# Shaping a minibinder for a Chitinophagaceae deaminase

The target is a reactive intermediate/imine deaminase from Chitinophagaceae, or possibly one domain of it. Its binding site spans helices and neighbouring loops, mixing charged, polar and hydrophobic side chains.

Target sequence: MDYKMKKLITIAVMGLLIMTAYAQTDNAGSKPFSNYTEYKGLVFVAGQIGNADAGFSEEVRQALNNVNAILKQAGTSMKKVLNVTVYLRNMQQIDEFNSIYQIYFQAPYPARTCVAVSDLVKRANVEISVIAVK

Starting minibinder, 63 residues: EDEPPEYGTEEEWDAMDQIVDLLTEEAESGENKVTDAQWKELERLVKNRGHKKALKFLEEVLA

A model of the two together, with the target as the first chain:
Amino acid sequence: MDYKMKKLITIAVMGLLIMTAYAQTDNAGSKPFSNYTEYKGLVFVAGQIGNADAGFSEEVRQALNNVNAILKQAGTSMKKVLNVTVYLRNMQQIDEFNSIYQIYFQAPYPARTCVAVSDLVKRANVEISVIAVK
Amino acid sequence: EDEPPEYGTEEEWDAMDQIVDLLTEEAESGENKVTDAQWKELERLVKNRGHKKALKFLEEVLA
């Protein structure tokens, strides 16, 4: 297999992966908001939740995995996140949240806001949105 | 001057992204290969800029 063929296969595999990820996460027309928007190299990811019945740690992991899936769809990654906004229904779970969060982010960390709220969509216990650069 | 570097090495950042991608793929597969004890070990491993060690551990768990 010559060099040009190897390059073509690499480009095609990368393009297919992006299309597959987009198709898996795109639910266009079913909700009155986008999974992400983009402006001048910034990517704004809509708030992501997990399954409120899965247990808090699993719910957090699901929310963070959903953020990553959307970042990949947008052509960026977790290491390019600049800002994280975290909504918790119970601030006493912040230490458990941080222990899981540190799997998905490393120092130097993005800027972060974490607040307690009385309720979240679908009775979620956590919701996470991010802003990243492409 | 005795502060750690502001940014990790390219290998450390690549390891973080690979961990996150593996966990995202595991979630999409519907398989629950990672036990509670293994989650606790991942949490321990990453605390000290240990994402490279955590990646190796996760790869073994998911093998």

Every structure here is modelled, so each effect on binding is a prediction rather than a measurement. We compare each candidate with the baseline, the best design so far, beginning with the starting minibinder.

## H51L

How would you describe the impact of H51L on binding?

Prediction: Strongly negative, most likely. His51, in binder helix 3, hydrogen-bonds to the target's Gln106 and to the backbone of its Gln102 and Ile103. Leucine still rests against Gln106, but its side chain cannot form hydrogen bonds, which probably explains the loss.

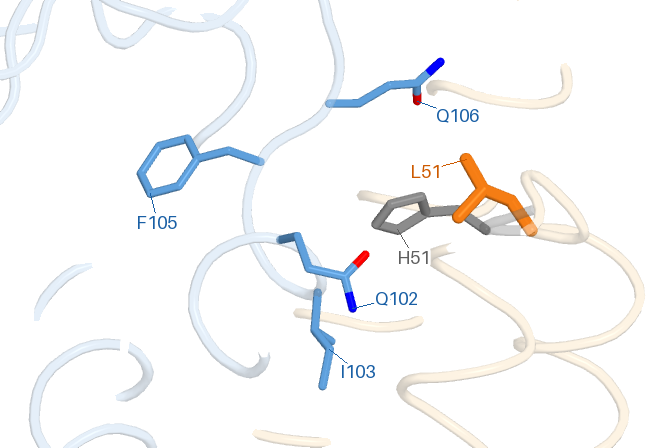
H51L, with the old side chain gray, the new one orange, and target Gln102, Ile103, Phe105 and Gln106 blue. Only one of the repeated predictions is pictured each time, with dashes for its possible hydrogen bonds; the text follows the consensus of the predictions, so the two can differ.

## D17E and E28G

Is binding diminished in the candidate carrying D17E and E28G?

Prediction: No, it is about the same. In binder helix 1, the longer Glu17 gives up aspartate's hydrogen bond to the backbone of target Lys79. It keeps the Lys79 salt bridge and Ser77 hydrogen bond, and adds a bridge to target Lys72, perhaps an even trade. Gly28 loses only a glancing touch on target Ala69. Neither mutation is kept.

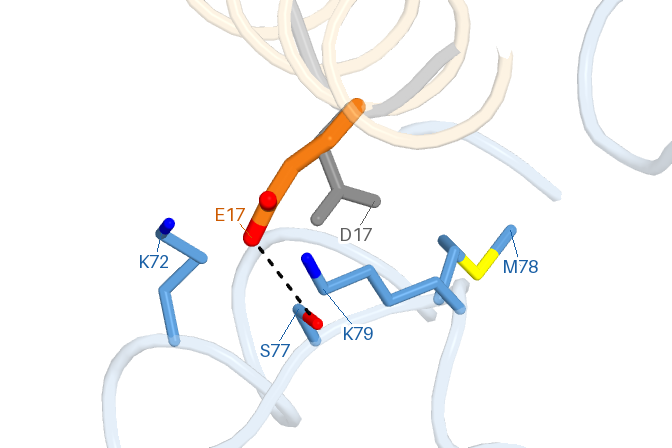
D17E beside target Lys72, Ser77, Met78 and Lys79.

## V20M

Does the V20M candidate retain, exceed or fall short of the baseline's binding?

Prediction: It falls far short. Val20, in binder helix 1, nestles against target Asn68, Met78 and Tyr104. With methionine, the binder cannot be placed reliably, so we have no new contacts to inspect. A space suited to compact valine may not accommodate a longer side chain.

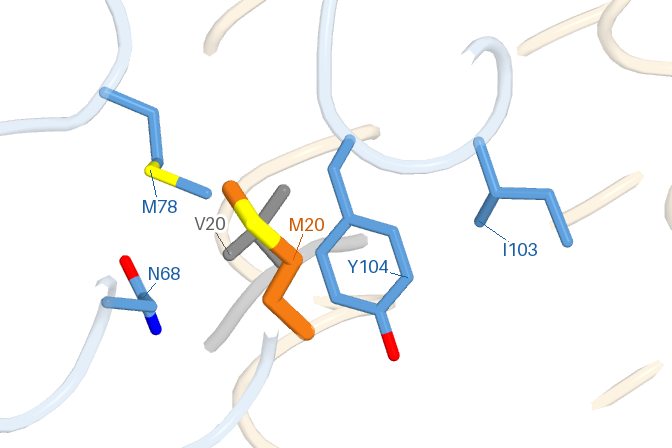
V20M among target Asn68, Met78, Ile103 and Tyr104.

## E6L and E43R

Could E6L with E43R boost affinity for the target?

Prediction: No, the pair likely reduces it sharply. The binder's loop residue Glu6 has no lasting partner, while Glu43 in helix 2 lies against target Ser99 and Ile103. No trustworthy bound arrangement emerges after the change. Arginine's bulk and opposite charge are plausible causes, but we cannot separate the two mutations.

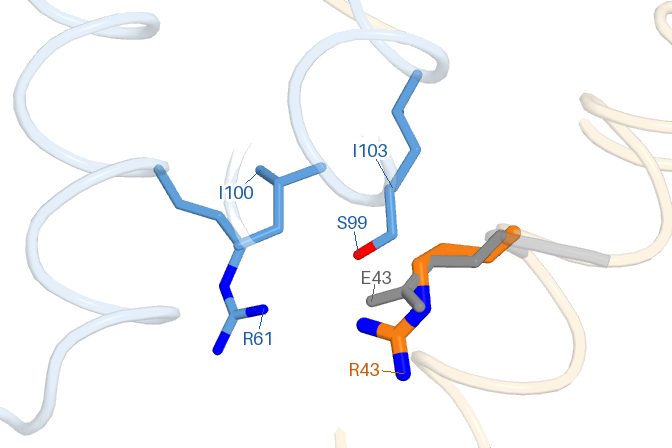
E43R near target Arg61, Ser99, Ile100 and Ile103.

## E6F and M16N

What impact would you expect from E6F with M16N?

Prediction: A large negative one. From binder helix 1, Met16 reaches target Met78, Lys79, Tyr104, Phe105 and Gln106. Short, polar asparagine exchanges that packing for a hydrogen bond to the backbone of target Ile103, and the binder's His51 loses its bonds to the target backbone. Position 6 remains unengaged, making M16N the likelier cause.

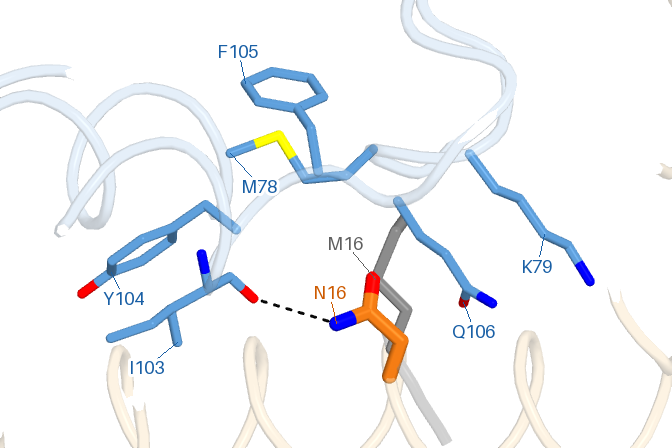
M16N with target Met78, Lys79 and Ile103 through Gln106.

## A27L

Is binding diminished in the A27L candidate?

Prediction: Yes, greatly. Ala27, in binder helix 1, only grazes target Asn65, whereas leucine presses against both Gln62 and Asn65. Further along the helix, however, binder Glu12, Trp13 and Met16 lose contacts with target Gln106, Pro108 and Met78, respectively. The added bulk may shift how the whole helix sits.

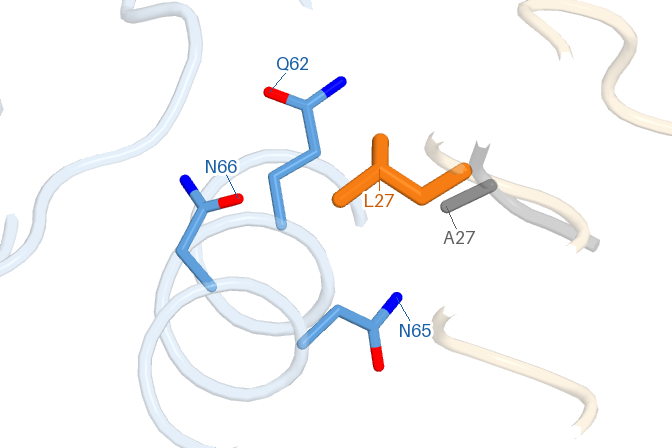
A27L beside target Gln62, Asn65 and Asn66.

## L42F

Would L42F match, surpass or trail the baseline's binding?

Prediction: It trails by a wide margin. In binder helix 2, phenylalanine turns leucine's faint contact with target Ile103 into real packing. Elsewhere, contacts rearrange: binder Glu10 gains a salt bridge to target Lys79, while binder Met16 leaves Lys79 and Phe105. The larger ring may disturb the overall fit, though these mixed changes give no clear explanation.

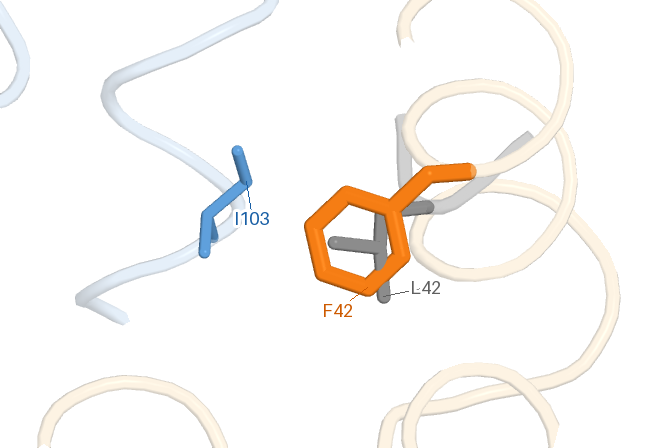
L42F next to target Ile103.

## D17N

Could D17N strengthen binding?

Prediction: No, binding likely stays level. Asparagine preserves the shape of the binder's Asp17 and its hydrogen bonds to target Ser77 and the Lys79 backbone, but loses the salt bridge to Lys79. The charge therefore seems dispensable here. The baseline keeps Asp17.

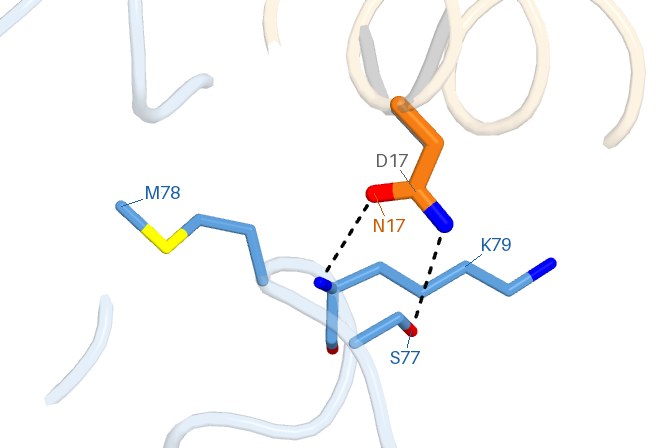
D17N near target Ser77, Met78 and Lys79, with the old binder overlaid on the new pose.

## E6P and M16N

How would you describe the effect of E6P with M16N?

Prediction: Very negative, most likely. Proline, like glutamate, makes no stable target contact from binder position 6. Asn16 bonds to the backbone of target Ile103 and touches Gln106, but most of methionine's packing is gone. Both M16N candidates fare poorly with different partner mutations, which points toward position 16 without isolating it.

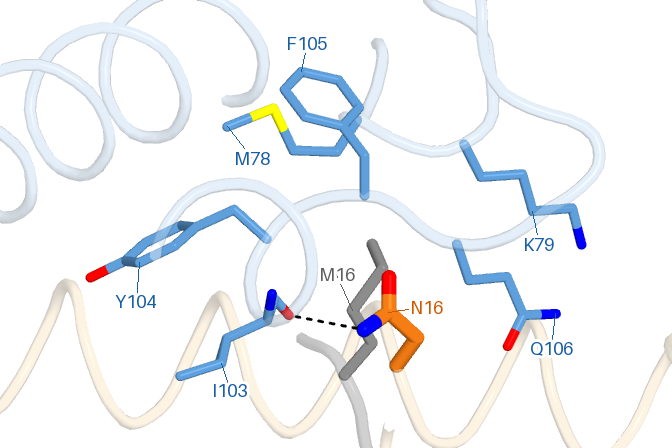
M16N amid target Met78, Lys79 and Ile103 through Gln106.

## D14L and L23E

Is binding weakened by D14L together with L23E?

Prediction: Yes, severely. In binder helix 1, Asp14 forms a salt bridge with target Lys79, and Leu23 leans on target Tyr104. The mutations remove a paired charge and put a new charge at a hydrophobic contact. Either could hurt, and the modelled complex is too uncertain to tell us which.

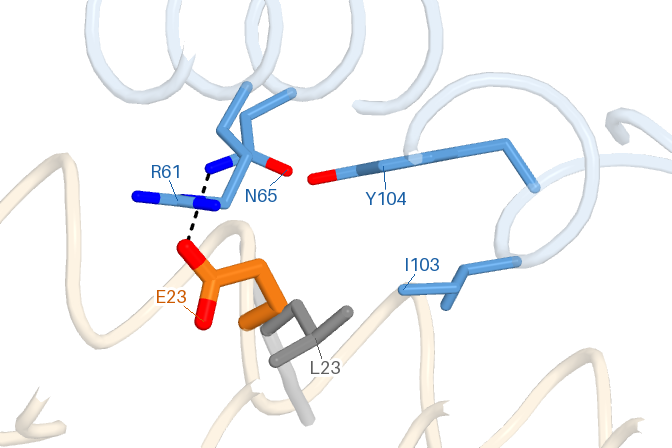
L23E near target Arg61, Asn65, Ile103 and Tyr104.

## Y7K and V20Y

Does Y7K with V20Y retain, exceed or fall short of baseline binding?

Prediction: It falls far short, with no dependable placement on the target. The binder gives up the Tyr7 loop ring that meets target Pro108, and gains a bulky ring where Val20 fits against target Asn68, Met78 and Tyr104. Crowding would agree with V20M, although Y7K may contribute.

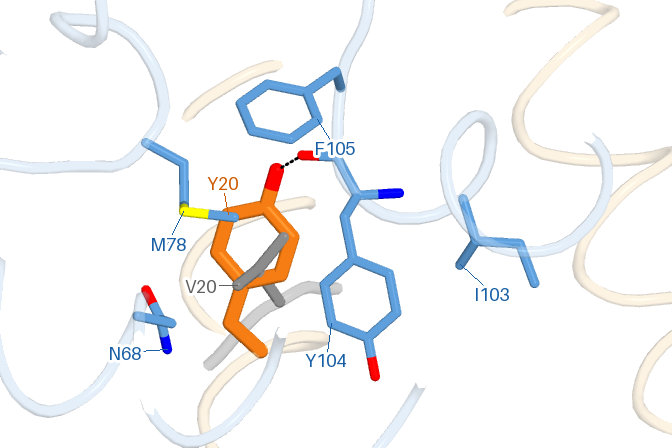
V20Y among target Asn68, Met78, Ile103, Tyr104 and Phe105.

## D21K and E28A

Could D21K with E28A boost affinity?

Prediction: No, it likely lowers it substantially. Asp21, in binder helix 1, hydrogen-bonds to target Asn68 and forms a salt bridge with Lys72. Lysine holds neither contact and may be repelled by Lys72. Ala28 loses just a marginal contact with target Ala69, so the charge reversal is the stronger suspect.

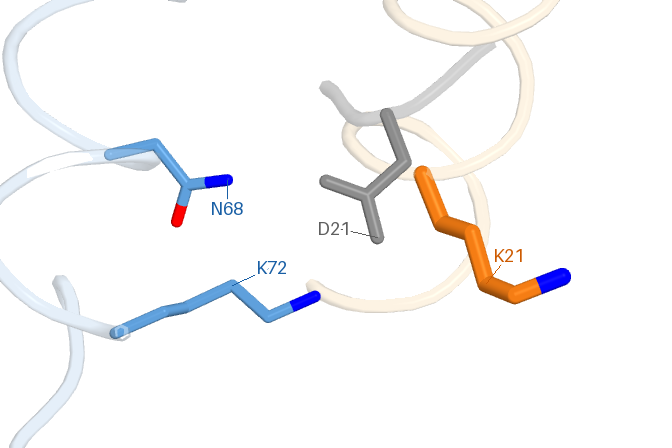
D21K beside target Asn68 and Lys72.

## D21N and V46A

What is the impact of D21N with V46A on binding?

Prediction: Positive, most likely, and both mutations enter the baseline. Binder Asn21 loses the salt bridge to target Lys72 but still lies against it and hydrogen-bonds to Asn68. In helix 2, Ala46 keeps valine's contact with target Ile103 and releases Gln102.

Nearby, binder Leu42 now meets target Ile103, Lys47 meets target Gln102, and Glu43 bonds to target Ser99, though binder Trp39 leaves Ile103. The smaller alanine may let helix 2 settle differently, but neither mutation can take the credit alone.

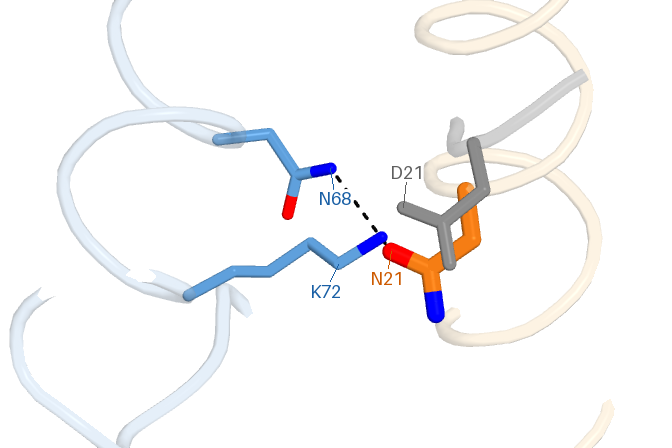
D21N beside target Asn68 and Lys72.

## W13L

Is binding diminished in the W13L candidate?

Prediction: No; it is enhanced, and Leu13 joins the baseline. Trp13, in binder helix 1, touches target Lys79, Gln106 and Pro108. Leucine keeps the first two, while binder Trp39 regains target Ile103 and Glu43 loses its bond to target Ser99. A smaller hydrophobic side chain may fit these target loops more comfortably, although the contacts alone do not establish why.

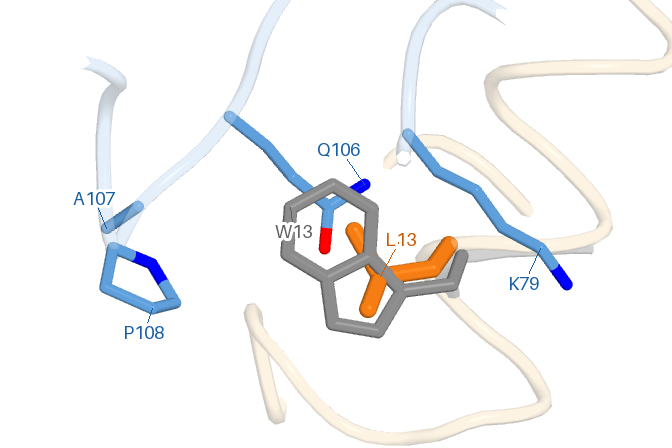
W13L with target Lys79, Gln106, Ala107 and Pro108.

## E25A

Would E25A retain, exceed or fall short of the baseline's binding?

Prediction: It retains it. Glu25, in binder helix 1, merely brushes target Lys72, and alanine makes no persistent contact. Opposite charges this loosely associated apparently contribute little. The mutation is not carried forward.

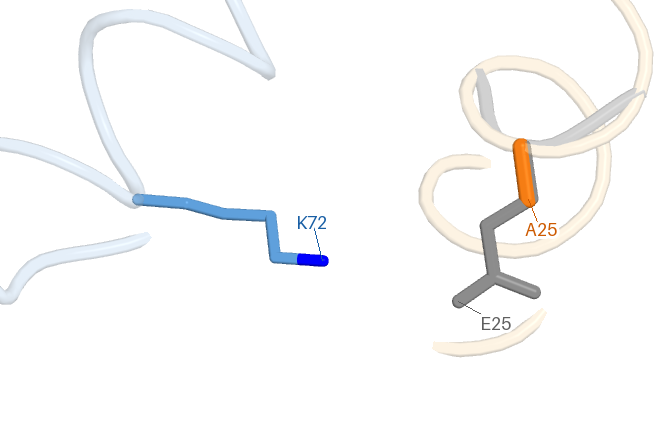
E25A near target Lys72.

## Y7R

Could Y7R tighten the binder's hold on the target?

Prediction: No, binding likely stays level. In the current baseline, the binder's loop residue Tyr7 rests on target Gln106 and Ala107. Arginine keeps only Ala107, while binder Glu12 gains a hydrogen bond to Gln106, possibly compensating. Tyr7 stays.

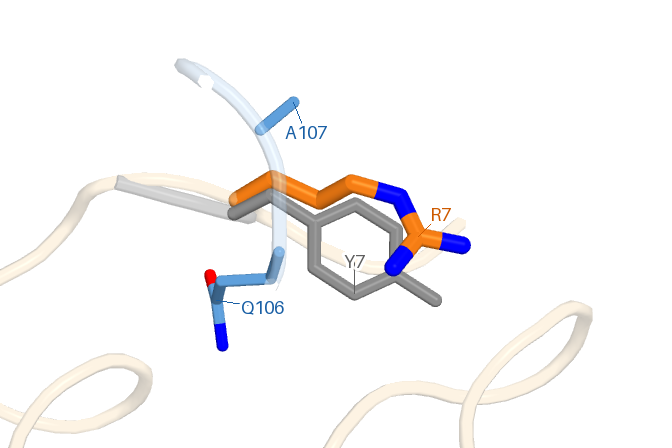
Y7R beside target Gln106 and Ala107.

## L13H

How would you describe the impact of L13H?

Prediction: Negative, most likely. Histidine at binder position 13 touches target Lys79 and Gln106 just as leucine does, so the contacts do not explain the decline. Since leucine also outperforms tryptophan, this spot may prefer an aliphatic side chain to a rigid ring with a polar nitrogen.

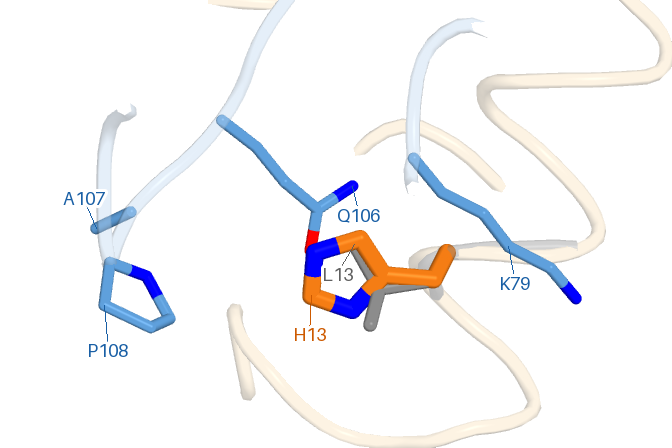
L13H with target Lys79, Gln106, Ala107 and Pro108.

## M16D and L23M

Is binding diminished by M16D together with L23M?

Prediction: Yes, greatly. Of the broad packing made by the binder's Met16, aspartate retains only target Gln106, and binder Gly8 loses its backbone hydrogen bonds to target Gln106 and Ala107. Met23 keeps target Tyr104 and adds Arg61 and Ile103, without rescuing the pair. As with M16N, a short polar residue seems ill suited to this largely hydrophobic patch, though L23M is not tested alone.

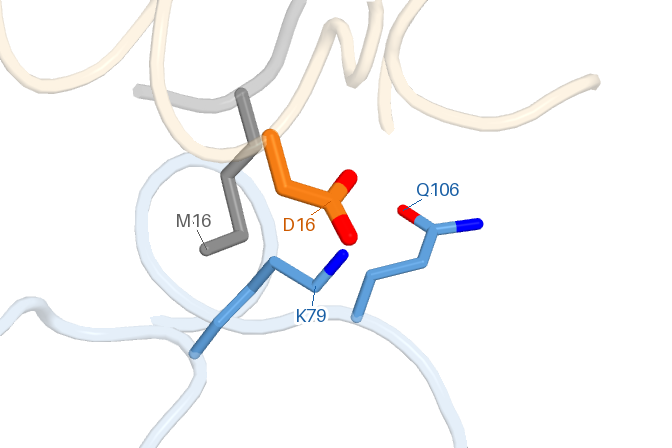
M16D near target Lys79 and Gln106, with the old binder superimposed on the new pose.

## E28K

Does E28K match, surpass or trail the baseline's binding?

Prediction: It roughly matches it. Glu28, in binder helix 1, only skims target Ala69, and lysine finds no regular partner. Tolerance of a reversed charge suggests a peripheral position. The baseline is unchanged.

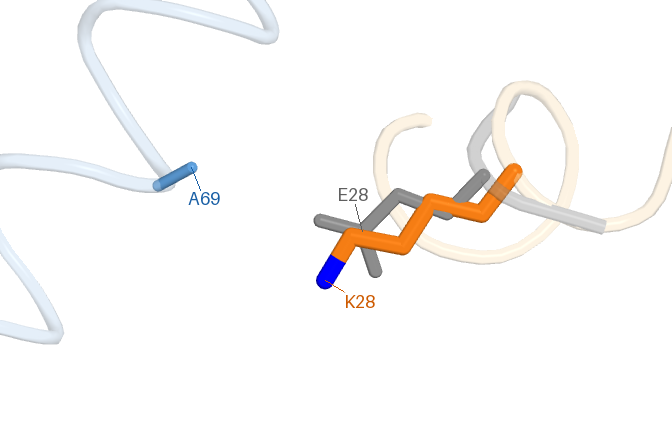
E28K near target Ala69.

## D21N, V46A and W13L together

The best design overall carries D21N, V46A and W13L. It is predicted to bind far better than the starting minibinder, and its interface is modelled with confidence.

Final sequence: EDEPPEYGTEEELDAMDQIVNLLTEEAESGENKVTDAQWKELERLAKNRGHKKALKFLEEVLA

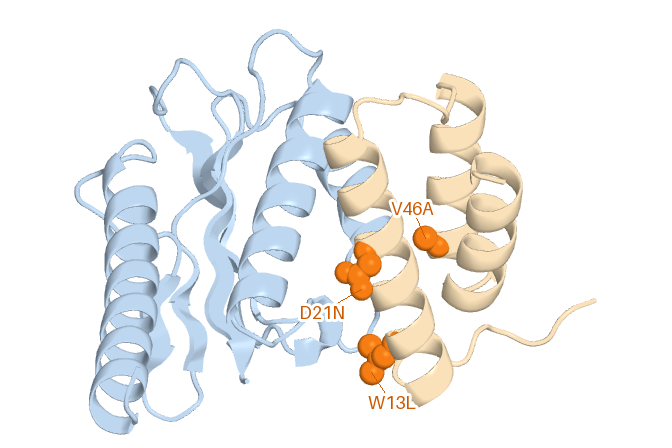
The final complex, with the target pale blue, the binder pale orange, and the changed side chains Leu13, Asn21 and Ala46 as orange spheres.

So what does this target want? Along binder helix 1, the predictions favor a hydrophobic face of carefully sized side chains: leucine at 13 against target Lys79 and Gln106, long, flexible methionine at 16 and compact valine at 20 against target Met78 and Tyr104. Leu23 extends that face over Tyr104. Beside it, they favor hydrogen-bonding residues at 17 and 21, facing target Ser77 and Asn68, and neither appears to need a negative charge.

Binder helix 2 covers target Ile103 with Trp39, Leu42, Glu43 and a small Ala46. In helix 3, the predictions favor histidine at 51, which bonds to the target backbone. Binder positions 25 and 28 look tolerant, and position 7 accepts arginine.

The predictions argue against extra bulk at binder positions 20, 27 and 42, histidine at 13, and leucine at 51. Paired mutations also caution against short polar residues at 16, positive charge at 21 or 43, and combining the loss of Asp14 with an acid at 23. An added contact is worth having only if the rest of the modelled interface still fits.